Q: The binder covers a surface where a helix bearing tyrosine and phenylalanine lies beside loops rich in glycine. The target is a flavodoxin-like domain-containing protein from Lactobacillus: MKGEKMKVLITYYSWSGNTKRLADEIAREIPANTEIEIKVPAGTFSEDMYGTFDISKKQIAENNYPEINKMDFDPNDYDLILVGSPVWGGKPATPIYTFLNQIQDFKGEVASFYTDAGTAGDYANVFKKWAKDLNVVKVFNRVSDVSDLIRK

The starting design is a helical minibinder of 84 residues: QKSAKELIKEIDKNVEKLFKTEEEKYSEKALEAVKKLLETKEPISEKDYKRIKLFLEFSYESYKKLPEGKEIKKLIKEFEKLYN

Folding the sequences together gives this model.
């Protein structure tokens, strides 16, 4: 089998560090990857998850999603963009909305990975809705699901 | 027989562990402690009410498409009726 390596961007937002740890595990399974954290301005969320969840509910309800810090990459350098997030009340964390809007011209494949506390709720449906016209090919939470995304 | 104050500490401990570890058992323990809190009929502070309500809403949004969602929604209504 010809060994064509996909160029993979691994992005993620992580509040508690759990999603970062999953992103790091995924990166170990993808030889040609770039890993970039989606960061938000200081004060966007609370240090407390009760406060953070309350903020995110208001952002969604008011259709006023948070800013994210500038990311230094060109989507066109990649065949596949992985977008990682915690599950906040059955949805992706709100910075993911802003990121997806910033990459709407990307023509390659998008997949999302998540960390959750027992159930993903409506995560996959909401992620696909926020992705609009992006080519979302998979939503997953296990490192073992990465192999299907990388061509063989 | 735990007091409301003891049960609130139990709820907070399990919610903290839930968000740090993402293990479902902590959600289950927190929900069970809320049920026991309601049985006490003891007053709780506004701060504790708001925090517990946020957890219940988080749990509902996570489980609303599963059978557990109906029970959590019922629990939210009982919680609001007693304390608000």
């Amino acid at each position: 089998m010809k060994g064509e390596k996909m160029k993979v961007l691994i992005t993620y937002y992580s509040w508690s560090g759990n999603t970062k740890r999953l992103a790091d595990e995924i990166a170990r399974e993808i030889p040609a990857n770039t890993e970039i954290e989606i960061k938000v301005p200081a004060g966007t969320f609370s240090e407390d998850m009760y406060g953070t969840f309350d903020i995110s509910k208001k952002q969604i309800a008011e259709n006023n999603y948070p800013e994210i810090n500038k990311m230094d990459f060109d989507p066109n350098d990649y065949d596949l963009i992985l977008v990682g997030s915690p599950v906040w009340g059955g949805k992706p964390a709100t910075p993911i909305y802003t990121f997806l809007n910033q990459i709407q011209d990307f023509k390659g494949e998008v997949a999302s990975f998540y960390t959750d506390a027992g159930t993903a709720g409506d995560y996959a449906n909401v992620f696909k809705k926020w992705a609009k016209d992006l080519n979302v090919v998979k939503v997953f939470n296990r490192v073992s699901d990465v192999s299907d995304l990388i061509r063989k | 027989q735990k007091s409301a104050k003891e049960l609130i500490k139990e709820i907070d401990k399990n919610v903290e562990k839930l968000f740090k570890t993402e293990e479902e058992k902590y959600s289950e323990k927190a929900l069970e402690a809320v049920k026991k809190l309601l049985e006490t009929k003891e007053p709780i502070s506004e701060k504790d009410y708001k925090r517990i309500k946020l957890f219940l809403e988080f749990s509902y949004e996570s489980y609303k498409k599963l059978p557990e969602g109906k029970e959590i929604k019922k629990l939210i209504k009982e919680f609001e009726k007693l304390y608000n």

What kind of evidence describes this pair?

A: All structures and outcomes here are computed predictions, plausible but not confirmed by measurement. Each step edits the best design so far and is compared with it.

Q: Should glutamine in place of the binder's Glu16 go into affinity maturation?

A: Yes; it is predicted to boost binding, and it is carried forward. Neither side chain makes steady contact with the target from this spot in the first helix, so the effect may be indirect. Elsewhere, binder Arg51 gains a salt bridge to target Asp48, and binder Lys64 no longer sits near the like charge of target Lys91, though binder Glu22 loses its hydrogen bond to target Asn18.

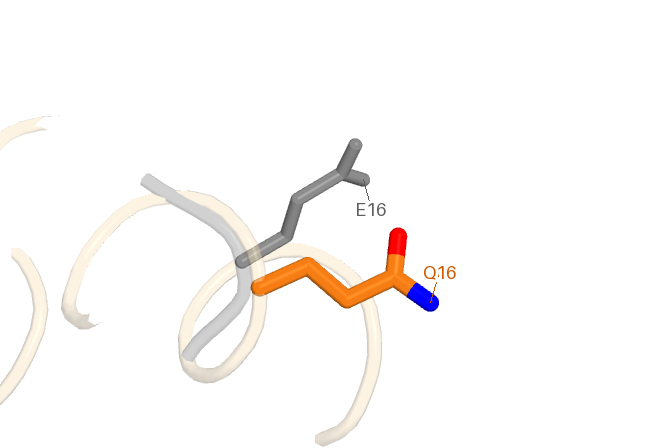
Glutamine in place of Glu16, old side chain gray and new orange, with no target residue (otherwise blue) near enough to draw. Dashes in these pictures mark polar contacts in a single prediction; some don't hold up in repeat predictions, and the text doesn't count them.

Q: Gain, loss or no change from tyrosine in place of Asp12?

A: A predicted loss. In the first helix, Asp12 hydrogen-bonds to target Tyr50. The new ring only rests against that residue, which suggests that packing cannot replace the polar bond.

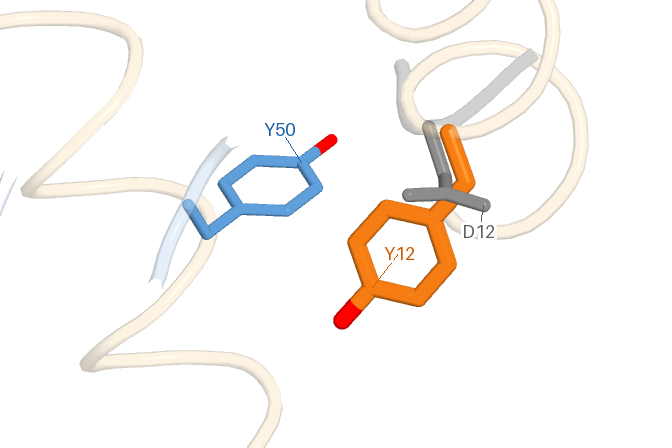
Tyrosine in place of Asp12, beside target Tyr50.

Q: Does threonine in place of Lys20, with arginine in place of Phe58, raise, lower or preserve binding?

A: It lowers predicted binding sharply, leaving no reliable bound arrangement. Lys20 had bonded through its backbone to target Asn18, while Phe58, in the third helix, lay against target Phe53, Trp88 and Gly89. A charge probably suits that aromatic patch poorly, but the two edits cannot be separated.

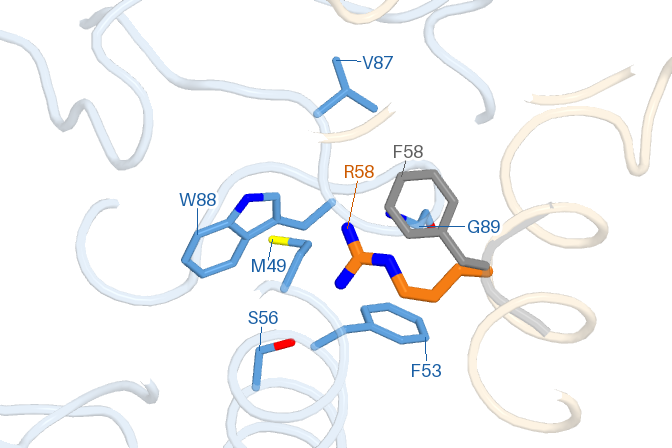
Arginine in place of Phe58, overlaid on the earlier pose, near target Met49, Phe53, Trp88 and Gly89.

Q: Should proline in place of Asp12 and methionine in place of Glu24 go forward?

A: No; they are expected to undermine binding severely, and the binder cannot be placed with confidence. Asp12 had bonded to target Tyr50, and Glu24, in the second helix, had touched target Gly118. Proline cannot make that side-chain bond and tends to distort helices, though either edit may contribute.

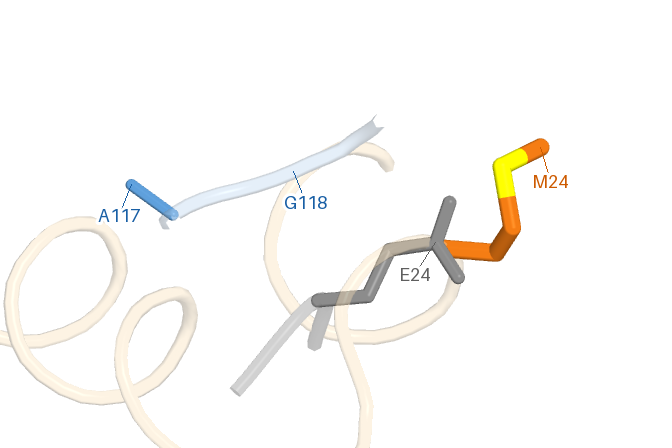
Methionine in place of Glu24, by target Ala117 and Gly118.

Q: Gain, loss or no change from alanine in place of Val15 and threonine in place of Ser62?

A: A predicted gain, and both are kept. Ala15, in the first helix, meets target Tyr50 as valine did, and binder Phe19 now reaches that ring too, perhaps because alanine leaves room. In the third helix, Thr62 gives up serine's backbone hydrogen bond to target Thr119 and only grazes the nearby loops. This step alone credits neither edit.

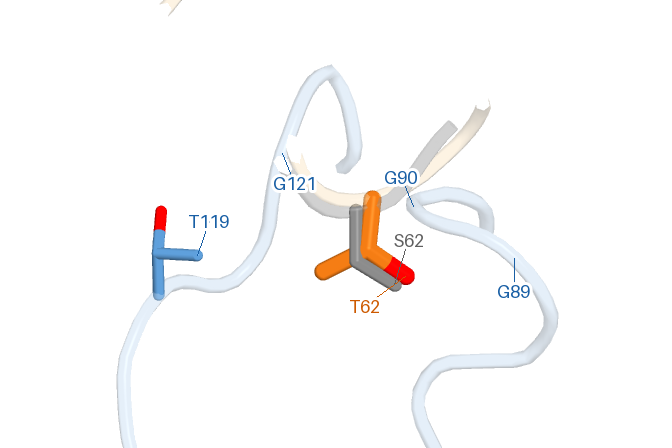
Threonine in place of Ser62, among target Gly89, Gly90, Thr119 and Gly121.

Q: Is binding raised, lowered or preserved by tyrosine in place of Leu54 and tryptophan in place of Phe55?

A: Greatly lowered in the prediction, with no dependable pose. From the third helix, Leu54 had fitted against target Tyr50 and Asp54, while Phe55 brushed that same tyrosine. Two bulkier side chains may crowd the target's helix.

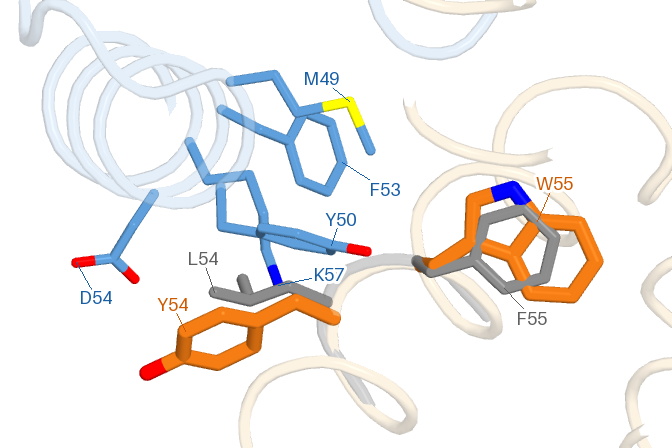
Tyrosine and tryptophan in place of Leu54 and Phe55, facing target Tyr50, Phe53 and Asp54.

Q: Do leucine in place of Asp12 and arginine in place of Glu22 belong in affinity maturation?

A: No; modelled binding is much weaker. Leu12 loses the bond to target Tyr50, and binder Arg51 leaves that ring too. In the loop after the first helix, Arg22 lies against target Asp116 and Ala117 without glutamate's hydrogen bond to target Thr115. Either missing bond could matter.

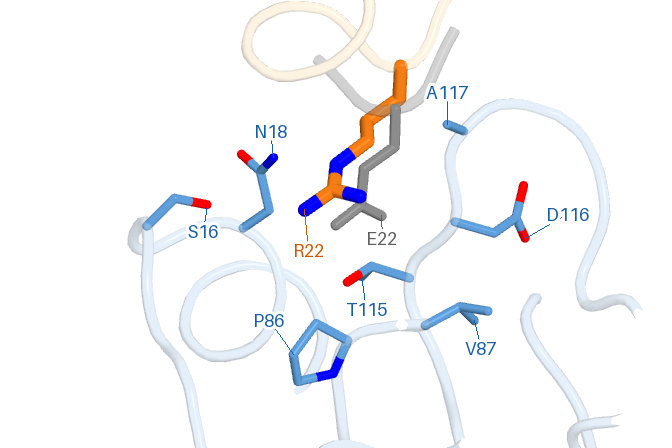
Arginine in place of Glu22, near target Asn18, Thr115, Asp116 and Ala117.

Q: Gain, loss or no change from putting serine back in place of Thr62?

A: Essentially no predicted change, so threonine stays. Serine trades light loop contacts for a hydrogen bond between its backbone and that of target Gly121. Either small residue seems acceptable, which points to Ala15 as the source of the earlier gain.

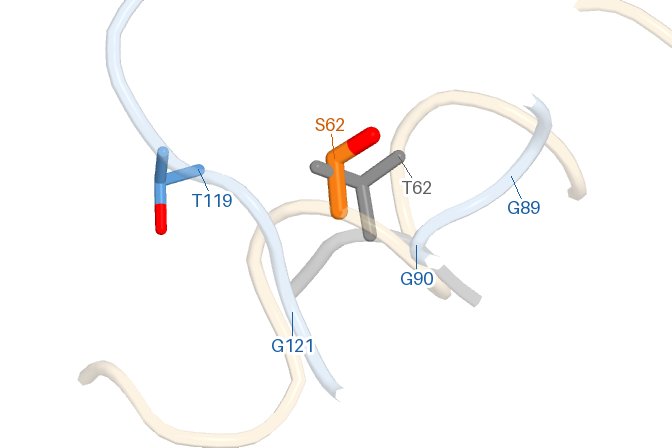
Serine in place of Thr62, among target Gly89, Gly90, Thr119 and Gly121.

Q: Does threonine in place of Arg51 raise, lower or preserve binding?

A: It lowers computed binding greatly. Both side chains touch target Tyr50 from the third helix, so the contacts do not explain the drop. Arginine's reach, charge or greater preference for helices may matter.

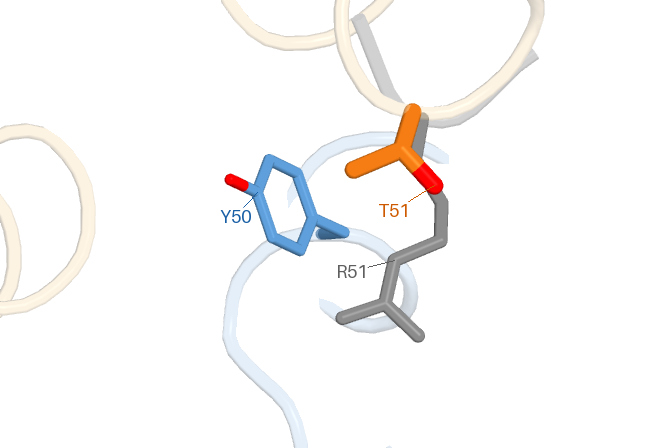
Threonine in place of Arg51, beside target Tyr50.

Q: Should alanine in place of Asp12 be adopted?

A: No; it is predicted to weaken binding badly. Alanine hardly reaches target Tyr50 and cannot accept its hydrogen bond. Along with the other replacements here, this single edit suggests that aspartate's bond is important.

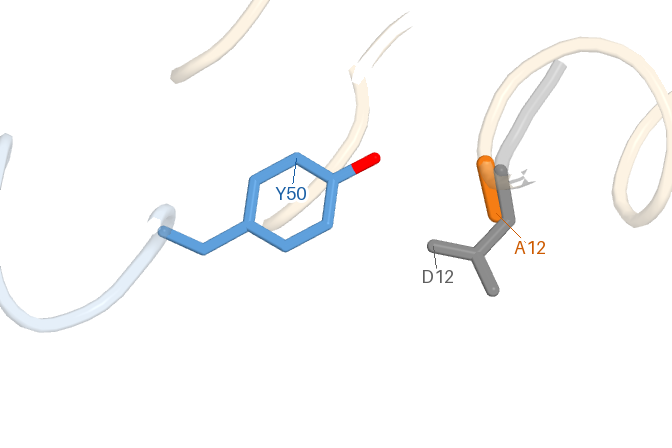
Alanine in place of Asp12, beside target Tyr50.

Q: Gain, loss or no change from lysine in place of Glu61 and asparagine in place of Thr62?

A: A large predicted loss, with no trustworthy placement. Glu61, in the third helix, had touched target Gly89 and formed a salt bridge with target Lys91. Lysine could repel that partner, and asparagine may fit poorly against the loops that threonine skimmed.

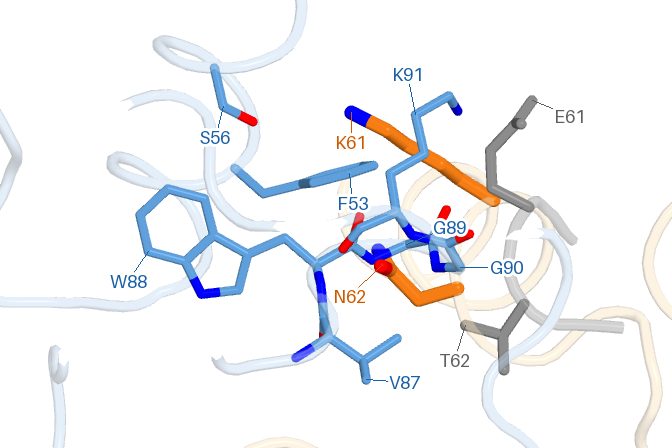
Lysine and asparagine in place of Glu61 and Thr62, overlaid on the earlier pose, near target Trp88, Gly89 and Lys91.

Q: Does alanine in place of Leu54 strengthen, weaken or preserve binding?

A: It weakens modelled binding greatly. Alanine keeps contact with target Tyr50 but loses target Asp54, and new backbone bonds to target Ser16 and Asn18 elsewhere do not compensate. Leucine's middling size may be what fits.

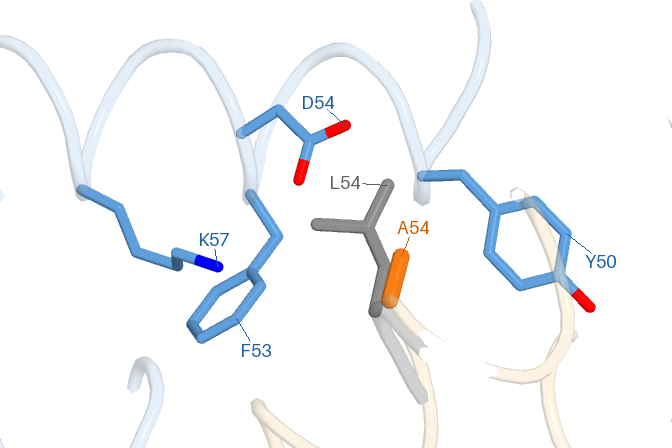
Alanine in place of Leu54, facing target Tyr50, Phe53, Asp54 and Lys57.

Q: Should valine in place of Phe58 and glycine in place of Leu66 go forward?

A: No; expected binding falls steeply, and the pose is uncertain. The pair removes both the ring on the target's aromatic patch and a loop side chain resting on target Thr119, so lost nonpolar packing is a plausible cause.

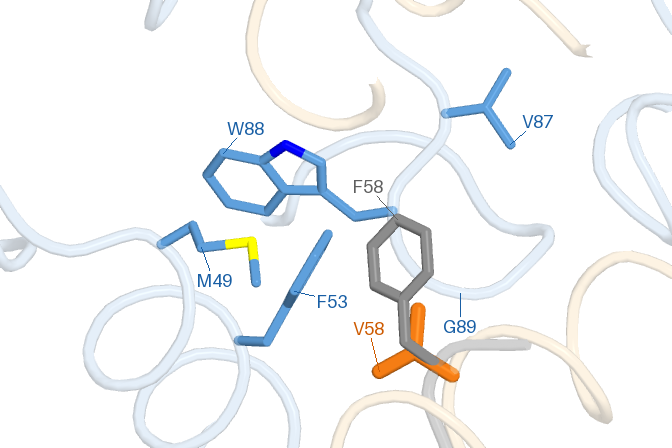
Valine in place of Phe58, near target Phe53, Trp88 and Gly89.

Q: Gain, loss or no change from lysine in place of Glu22 and threonine in place of Glu23?

A: A large computed loss. Like arginine before it, Lys22 lies against target Asp116 and Ala117 and lacks the bond to target Thr115. Its loop neighbour goes from no steady contact to grazing target Ala117. Binder Ala15 and Leu66 also lose their packing.

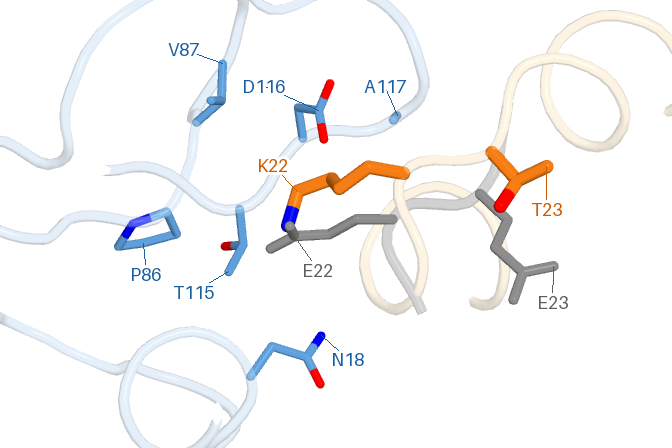
Lysine and threonine in place of Glu22 and Glu23, near target Thr115, Asp116 and Ala117.

Q: On its own, does valine in place of Phe58 raise, lower or preserve binding?

A: It lowers predicted binding sharply. Valine reaches target Phe53 but not Trp88 or Gly89. Binder Phe19 picks up contacts with the target's Trp15, Phe53 and Trp88, yet apparently cannot stand in for the missing ring.

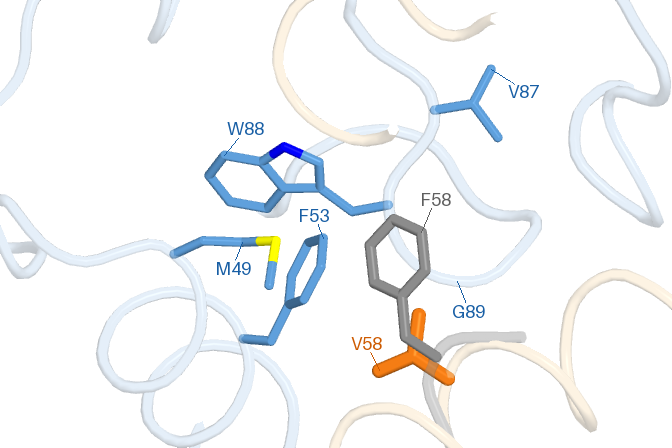
Valine in place of Phe58, with target Met49, Phe53, Val87, Trp88 and Gly89.

Q: Should lysine in place of Glu23 go into affinity maturation?

A: It is optional; predicted binding is about the same, and glutamate stays. Glu23 has no steady partner, and lysine merely brushes target Asp116. This tolerance hints that the earlier pair suffered from losing Glu22, although threonine here is untested alone.

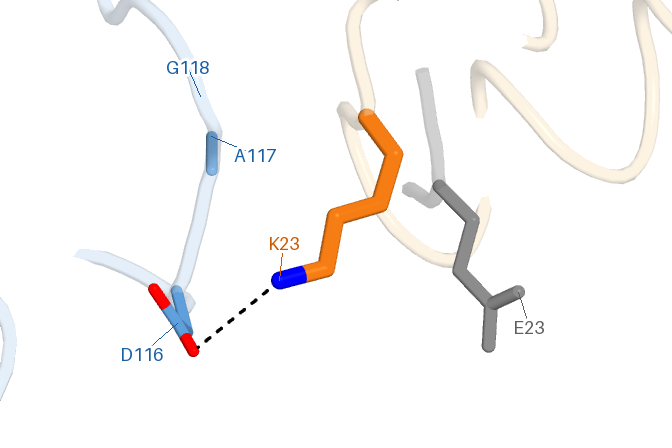
Lysine in place of Glu23, by target Asp116, Ala117 and Gly118.

Q: Gain, loss or no change from lysine in place of Glu46 and tyrosine in place of Lys65?

A: A predicted gain, and both are kept. Position 46, in the third helix, has no steady target contact either way. In the following loop, Tyr65 exchanges lysine's salt bridge with target Asp122 for a hydrogen bond, and lies against that residue and target Gly121. A flat ring may suit the exposed backbone at glycine, but neither edit is isolated. Target Lys91 meanwhile loses both its salt bridge with binder Glu61 and its unfavorable closeness to binder Lys64.

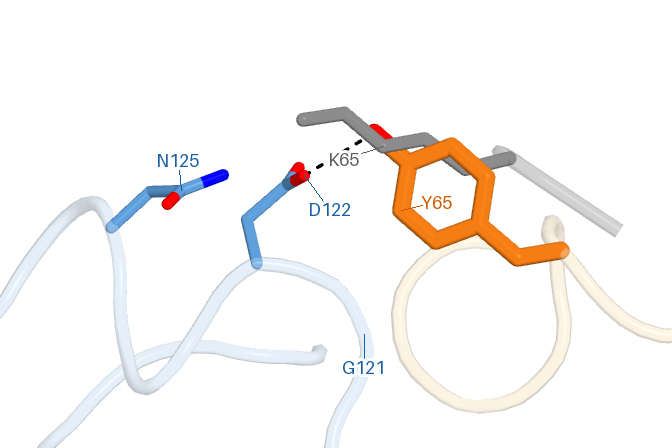
Tyrosine in place of Lys65, by target Gly121, Asp122 and Asn125.

Q: Which design is best overall?

A: The one carrying Ala15, Gln16, Lys46, Thr62 and Tyr65, predicted to be far better than the start, with a confidently modelled interface: QKSAKELIKEIDKNAQKLFKTEEEKYSEKALEAVKKLLETKEPISKKDYKRIKLFLEFSYETYKYLPEGKEIKKLIKEFEKLYN

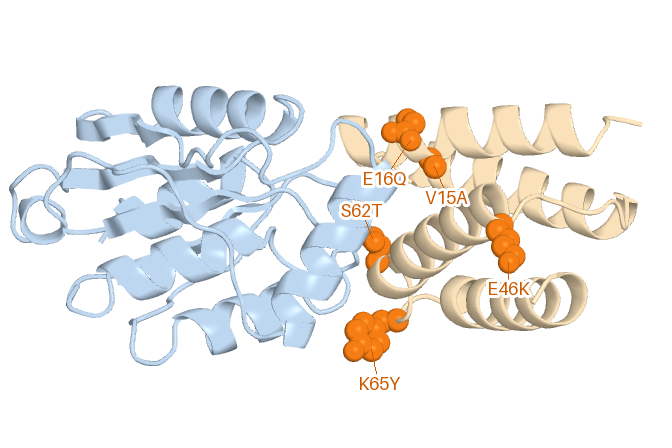
The final complex, target pale blue and binder pale orange, with side chains that differ from the start as orange spheres.

Q: What does this target want from a binder?

A: The predictions favor surrounding target Tyr50 with the binder's hydrogen-bonding Asp12, small Ala15, long basic Arg51 and medium-sized nonpolar Leu54. In the final model, Arg51 also pairs with target Asp48, and binder Gln16 bonds to the backbone of target Met49. The target's Phe53 and Trp88 appear to need an aromatic ring at binder position 58. Toward the target's loops, the evidence comes mostly from paired edits, and favors binder Glu22 for target Thr115, binder Tyr65 for target Gly121 and Asp122, and serine or threonine at binder position 62.

On the binder, the predictions argue against replacing Asp12 or shortening Arg51, Leu54 or Phe58. Less certainly, they disfavor positive charge at 22, 58 or 61, and larger rings at 54 and 55 together.